The target is a lipoprotein with this sequence: MLSTAATLAATTAPTHAAPPPAAPTPAPDPVVLDCSSKPQIRPEEYLLACGDGNNRLVDLRWNTWGNTATATGTDMVNDCRPYCAAGRFRPYPVTVTLSHPQPWPDHPDTHRYTTIRLLYTDTAPTPVPKDVTYKLVYDSPDTP

We start from a 64-residue minibinder: MLSAEELEKRFDEIKKEYPDNDSVAGAFVVRFLGENFGISRFELNGYVPDQALKLAVKLAKENQ

A model of the two together, with the target as the first chain:
């Protein structure tokens, strides 16, 4: 008799512990809203100074885009000397971090970043610190 | 200093005069905040123009 029963105990684990939750579906990536509240993903340019256009990020190269987003690029800042219409845009190399995604009102399933950090890797535009954080203060879903 | 009502009126007039360039109305608000409240234009980074106006109106009302 050569059919030796393999001692493969089929261990039927009791279901005492609930199975782990199903693997979460990856959340959709957040967006960043531009000055016109249009969603952008990995934008190559981003206007920071929506009120007057005198501060914009250019040449953005995004390394990550998830719960936080990070990029390298250049902050182009008008020196406004003697006033902004006569000023010159000056380049400041910068690392950019978007963070704190929050639900975008009236857009189910979409989050938008609400915080932007600038870390200037050379000189910062006077009087801005080399490490500065701004809130992205978007339009309300309430119109006019 | 302009009153909150005059500020809103001037903002709307500028938007009508420059309908294709909201930055003109925005620049007016940025200057108002800097001149009257010492708010740096850099502190307004990340604000859309209507939100900068809302801040300016609030501060103007609080100082009348």
């Amino acid at each position: 008799m050569l059919s030796t029963a393999a001692t493969l105990a089929a261990t039927t684990a009791p279901t005492h512990a609930a199975p782990p939750p199903a693997a979460p579906t990856p959340a959709p990536d957040p967006v960043v809203l531009d000055c016109s509240s249009k969603p952008q993903i990995r934008p190559e340019e981003y206007l920071l100074a929506c009120g007057d256009g005198n501060n914009r990020l250019v040449d953005l190269r995004w390394n990550t885009w998830g719960n936080t987003a990070t990029a390298t690029g250049t902050d182009m800042v008008n020196d406004c000397r003697p006033y902004c219409a006569a000023g010159r845009f000056r380049p400041y190399p910068v690392t950019v971090t978007l963070s704190h995604p929050q639900p975008w009102p009236d857009h189910p399933d979409t989050h938008r970043y609400t915080t932007i950090r600038l870390l200037y890797t050379d000189t910062a535009p006077t009087p801005v610190p080399k490490d500065v954080t701004y809130k992205l203060v978007y339009d309300s879903p309430d119109t006019p | 200093m302009l009153s909150a009502e005059e500020l809103e009126k001037r903002f709307d007039e500028i938007k009508k005069e420059y309908p294709d360039n909201d930055s003109v109305a925005g620049a007016f608000v940025v200057r108002f905040l800097g001149e009257n409240f010492g708010i740096s234009r850099f502190e307004l980074n990340g604000y859309v123009p209507d939100q900068a106006l809302k801040l300016a109106v609030k501060l103007a009302k609080e100082n009348q």

Every structure and every effect on binding described here is inferred by computation, and none has been measured.

Our first round is R41K, in a binder loop. The arginine hydrogen-bonds to the backbone of target N78 and rests against C80. The lysine version ranks lower, so the starting design remains the template, the best design so far and the one we build on. The variant cannot be placed reliably on the target. Since lysine keeps the positive charge, arginine's reach or its flat, hydrogen-bonding guanidinium group probably matters.

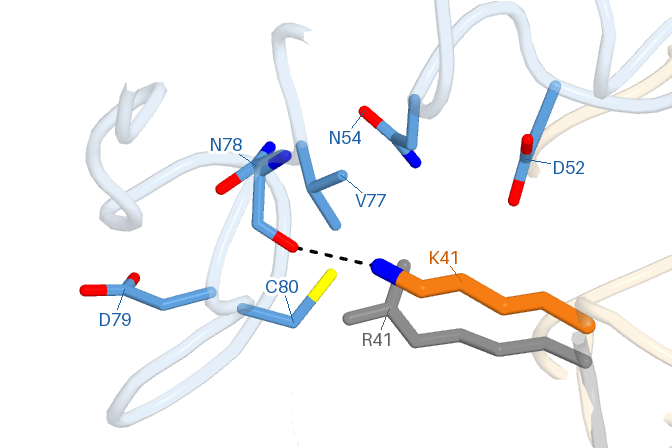
R41K near target N78, D79 and C80, with the old side chain in gray, the new one in orange and target residues in blue. Here and below, any dashes link polar atoms that lie close in one sampled model; some don't hold up in repeat predictions, and the text doesn't count them.

Next comes A27S, in the binder's second helix, where alanine touches target D52 and shares a backbone hydrogen bond with G51. The ranking holds level, and we keep alanine. Serine preserves both contacts and adds a hydrogen bond to the G51 backbone, which may only repay the cost of taking its hydroxyl out of water.

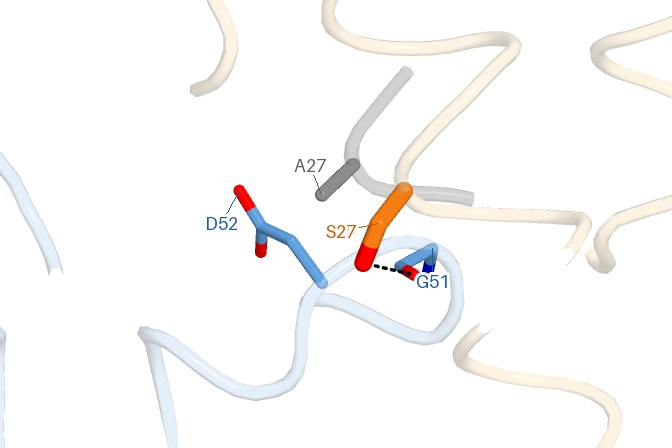
A27S beside target G51 and D52.

N21D puts a negative charge on a binder loop residue that has no lasting contact with the target. There is no predicted gain or loss, and the template stays. The aspartate finds no steady partner either, which is probably why the charge makes little difference.

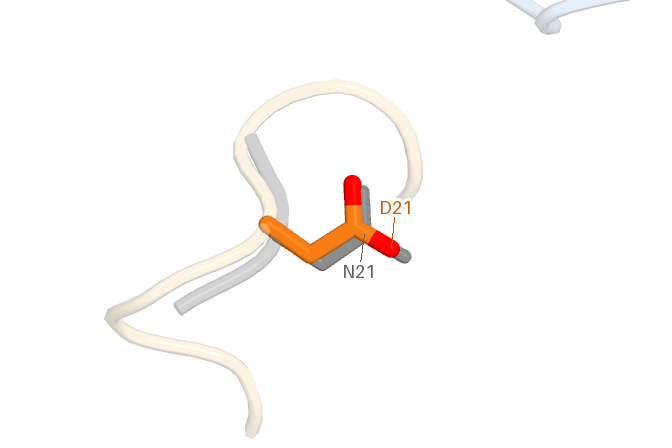
N21D, with the old binder overlaid on the new pose and no target residue near enough to draw.

With A27L, we return to the helical alanine that meets target G51 and D52. This design ranks far lower and is dropped. No dependable binding arrangement emerges. Serine was tolerated, so size is a likely cause: where two backbones come close enough to hydrogen-bond, leucine may have no room.

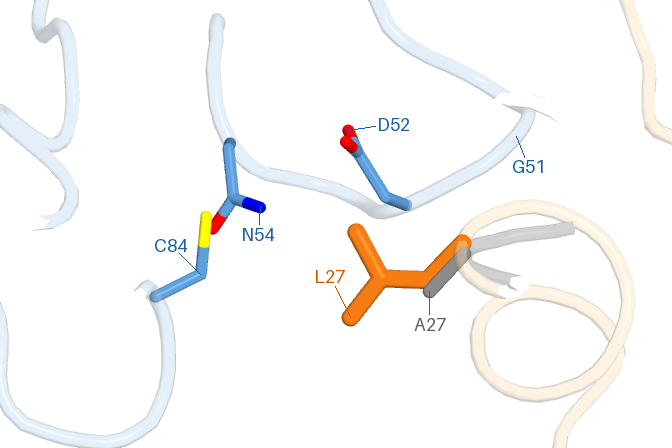
A27L overlaid on the template's pose, near target G51, D52, N54 and C84.

Now consider N45L, in the binder loop. The asparagine lies against target L48 and Y134 and hydrogen-bonds to that tyrosine. The result is a large predicted gain, and this becomes the template. Leucine gives up the bond to Y134, but touches target L48, A49, N55 and Y134, while its backbone bonds to that of C50. A nonpolar side chain plausibly suits this largely hydrophobic patch better than an amide does.

The surroundings shift too. Binder Y47 gains a backbone hydrogen bond with target G51, binder P49 meets that same glycine, and binder V30 reaches target D52. Backbone bonds are lost between binder A27 and target G51, and from binder G46 to target L48 and V137. Some of the benefit may therefore come from reseating the loop.

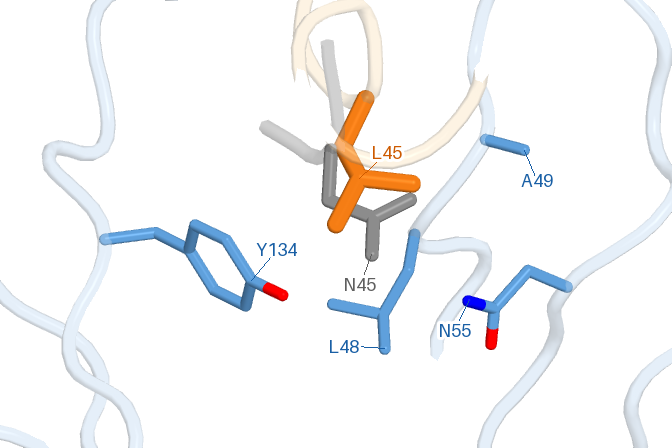
N45L among target L48, A49, N55 and Y134.

V30I adds a carbon to a valine in the second helix that touches target D52. It ranks higher, and we carry it forward. Isoleucine covers target G51 as well as D52, although contacts fade between binder V48 and target C35, and between binder Q51 and target P141. The longer side chain probably fills space over the glycine, which has no side chain to shield its backbone.

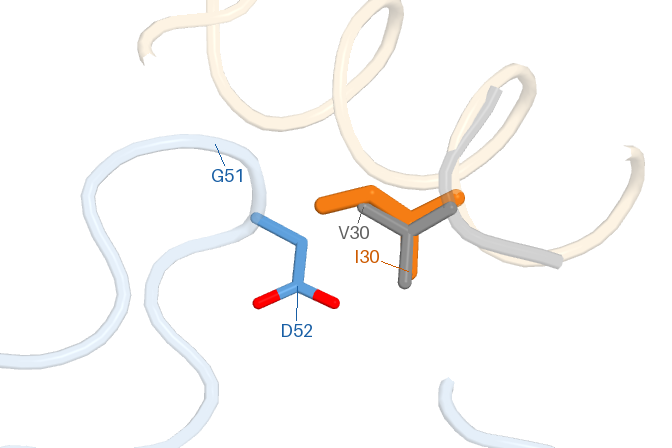
V30I next to target G51 and D52.

In the third helix, Q51I replaces a glutamine that hydrogen-bonds to the backbone of target D142 and lies along D142, T143 and P144. We get a predicted loss, so glutamine stays. Isoleucine touches only target P141. Its side chain cannot hydrogen-bond, and the new nonpolar contact apparently does not compensate.

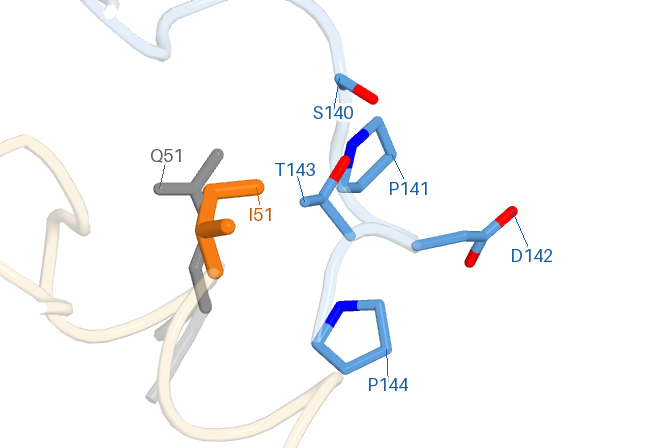
Q51I alongside the target stretch from S140 to P144.

This round combines A27N, L45Y, P49N and Q51L. In the template, A27 grazes target G51 and D52, and L45 sits in the patch around target L48 and Y134. In the third helix, P49 meets target G51, and Q51 follows target D142 to P144. The combination ranks far lower and is discarded, having produced no trustworthy complex. Crowding at 27 or 45 is plausible, as is the loss of glutamine's hydrogen bond, but we cannot single out one change.

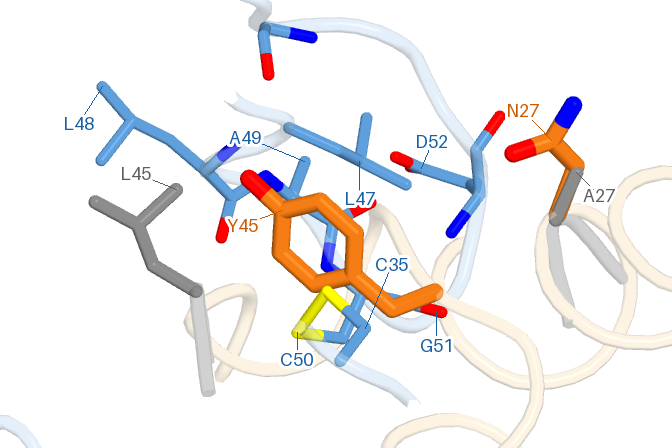
L45Y and A27N overlaid on the template's pose, with target L48, A49, G51, D52 and N55.

V48M lengthens a binder loop residue that only skims target C35, C50 and G51. The design ranks about the same, leaving the template as it is. Methionine makes fuller contact with both cysteines, so the contacts alone do not explain the tie. Perhaps restraining a flexible side chain offsets the extra packing.

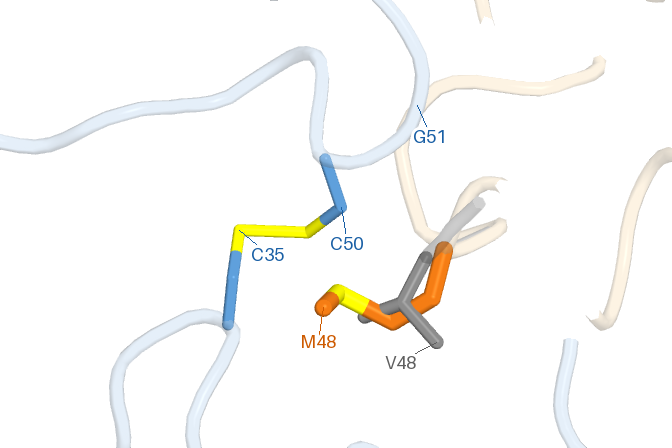
V48M beside target C35, C50 and G51.

Now I30V, R31L, F42Y and Y47F arrive together. On the second helix, I30 covers target G51 and D52, and R31 leans on target Y83. In the loop, F42 contacts target V77, P127 and V128, while Y47 touches target P144 and bonds to G51 through its backbone. The predicted loss is large, and none is kept. The binder's placement becomes uncertain. Returning to valine undoes an earlier gain, and a hydroxyl at 42 may be unwelcome among nonpolar neighbours, though these effects cannot be separated.

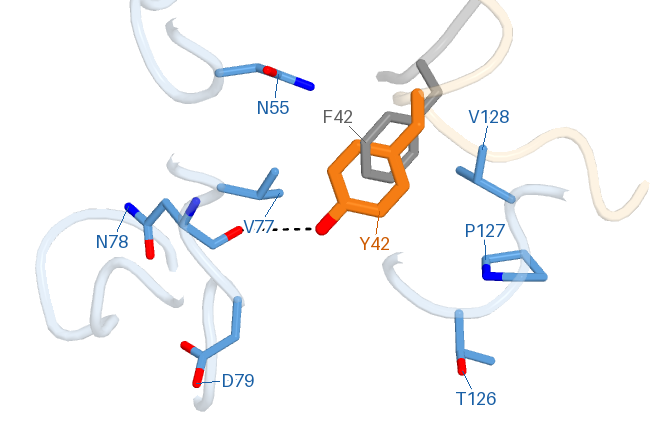
F42Y near target V77, P127 and V128.

Another set is D22L, A27L, R41A and L45Y. Binder D22 and A27, on the second helix, lightly brush the target around G51. In the loop, R41 engages target N78 and C80, and L45 occupies the patch at target L48 and Y134. This variant ranks far lower, and the template stands. There is no reliable complex to inspect. A27L was damaging alone in an earlier template and might suffice, but removing the arginine or enlarging 45 could contribute.

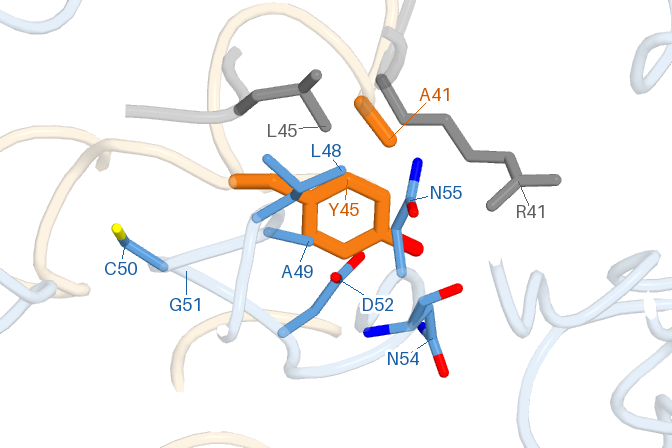
L45Y and R41A overlaid on the template's pose, near target L48, A49, C50 and N55.

Next we take S23F, A27G, G46F and Y47L. On the second helix, S23 touches target D52, and A27 grazes G51 and D52. In the loop, G46 skims target L48, C50, Y138 and P144, while Y47 contacts target P144 and bonds to the G51 backbone. The design ranks higher, and all four changes enter the template.

Binder F23 now spreads across target L47, G51, D52 and G53. Binder F46 nestles among target L48, I116, Y134 and L136, forming a backbone hydrogen bond with L48. The binder's G27 remains in light contact, and its L47 keeps the bond to target G51 while leaving P144. Elsewhere, binder F42 picks up target P125, and binder L45 loses its bond to target C50. The two new rings probably help by burying more surface, although neither is introduced alone.

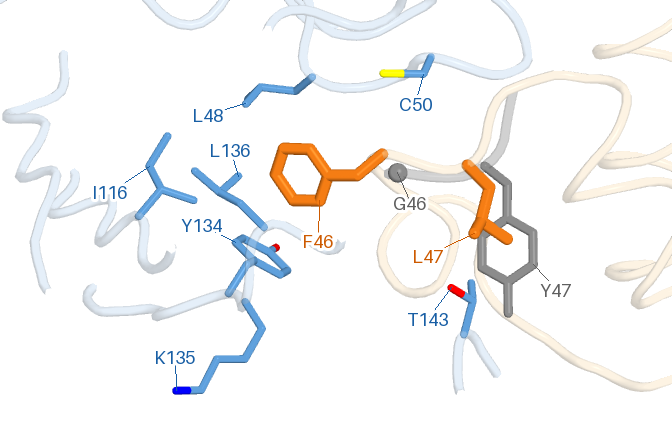
G46F and Y47L with target L48, C50, I116, Y134 and L136.

The following round brings D22I, I30N, F42K and F46L. On the second helix, D22 brushes target G51, and I30 covers G51 and D52. In the loop, F42 meets target V77, P125, P127 and V128, and F46 sits among target L48, I116, Y134 and L136. A large predicted loss follows, so we set these aside. The variant has no well-defined position on the target. Putting an amide and a charge where nonpolar side chains sat could be costly, as could shrinking 46, but their shares are unknown.

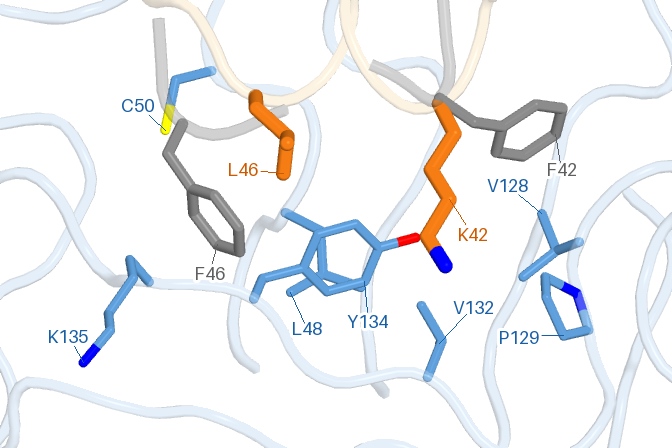
F46L and F42K overlaid on the template's pose, near target L48, V128, P129 and Y134.

L55W enlarges a leucine in the binder's third helix that rests on target P144. The ranking is essentially unchanged, and leucine stays. Tryptophan touches the same proline, and the backbone of binder L45 gains a hydrogen bond to target Y138. The larger ring finds no additional partner, which may be why it offers no advantage.

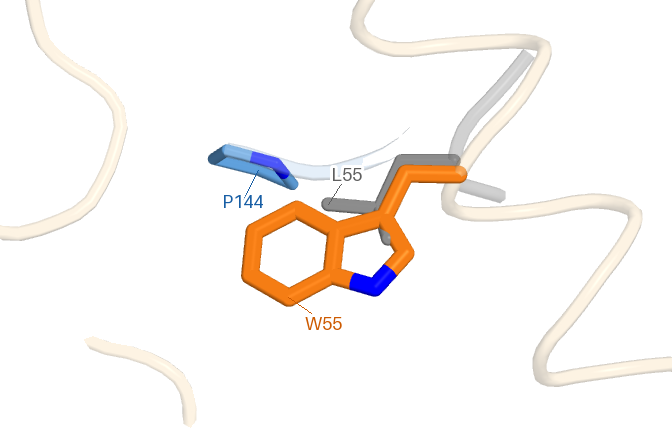
L55W beside target P144.

R31T shortens an arginine in the second helix that now makes only glancing contact with target Y83. It ranks level with the template and is not adopted. Threonine has no persistent target contact, suggesting that this template depends little on either length or charge here.

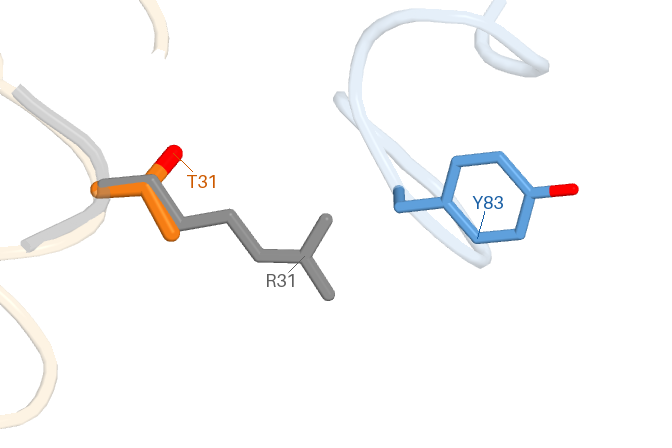
R31T near target Y83.

With V48T, a hydroxyl replaces a methyl group on the loop valine that skims target C35, C50 and G51. We see neither a predicted gain nor a loss, and retain valine. Threonine makes the same light contacts, while binder I30 slips off target G51. Together with the methionine result, this suggests a tolerant position at the edge of the interface.

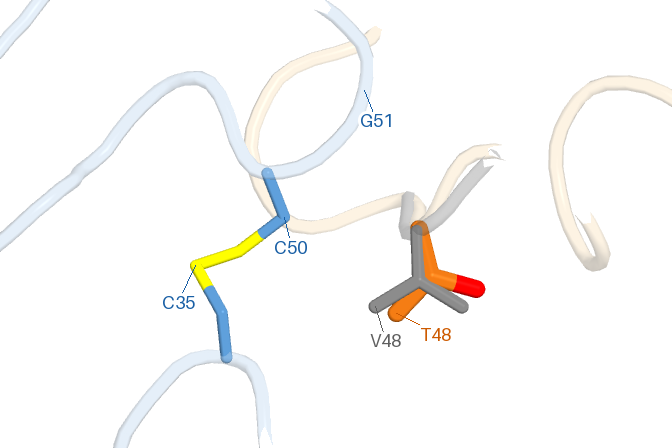
V48T with target C35, C50 and G51.

L55Y revisits the third-helix leucine lying against target P144. The two designs rank about equally, so the template is unchanged. Like leucine and tryptophan, tyrosine reaches only that proline, which seems to accept any of these bulky side chains.

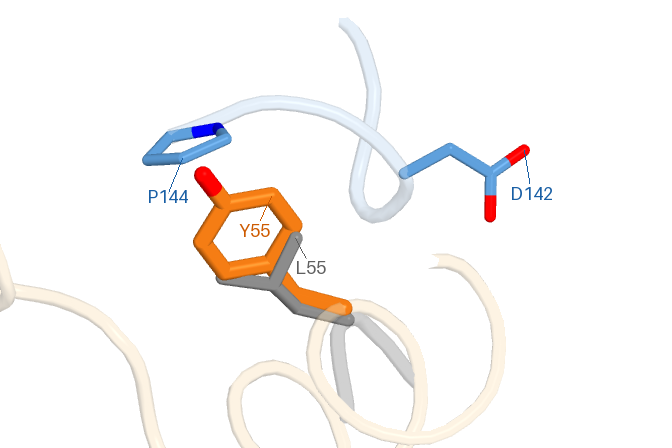
L55Y near target D142 and P144.

F23Y adds a hydroxyl to the second-helix ring that covers target L47, G51, D52 and G53. The ranking stays about where it was, and we keep phenylalanine. Tyrosine covers the same residues, although binder I30 loses touch with target G51. The shared ring probably supplies the contact, with little help from the hydroxyl.

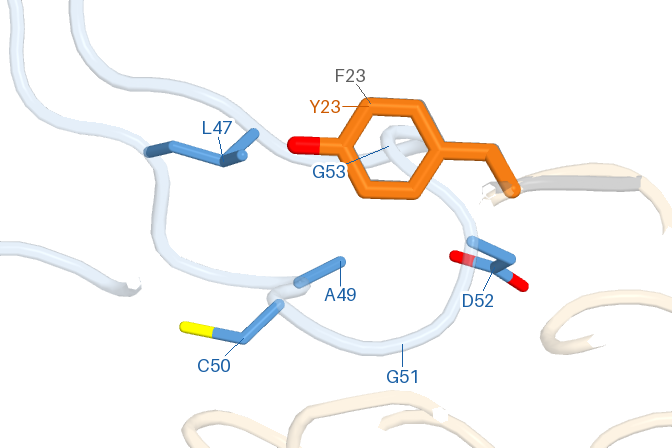
F23Y alongside target L47, G51, D52 and G53.

The best design overall carries S23F, A27G, V30I, N45L, G46F and Y47L. It ranks far higher than the start, and its interface is predicted with confidence.

Here is its sequence: MLSAEELEKRFDEIKKEYPDNDFVAGGFVIRFLGENFGISRFELLFLVPDQALKLAVKLAKENQ

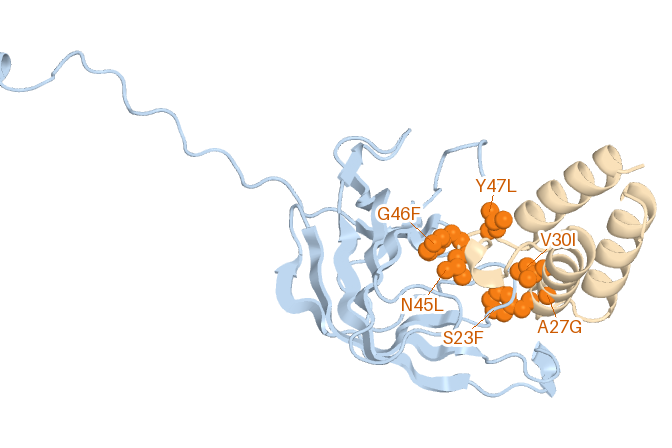
The whole final complex, with the target in pale blue, the binder in pale orange and side chains that differ from the start as orange spheres.

So what does this target want from a binder? The predictions favor a loop that presents hydrophobic side chains. The clearest case is leucine at binder position 45, against target L48 and Y134. Phenylalanine at 46 extends that contact to target I116 and L136, and phenylalanine at 42 covers target V77, P125, P127 and V128, though the evidence for both comes from combined changes. Over target G51 and D52, the predictions favor isoleucine at 30 and, less certainly, an aromatic ring at 23.

Polar contacts to the target's backbone appear to count too. Arginine is favored over lysine at binder position 41, and glutamine over isoleucine at 51, while 47 holds target G51 through its backbone with either tyrosine or leucine. The single changes at 21, 31, 48 and 55 make little difference. Above all, the predictions favor keeping 27 small, and they more tentatively argue against tyrosine at 45 and polar or charged groups at 30 and 42.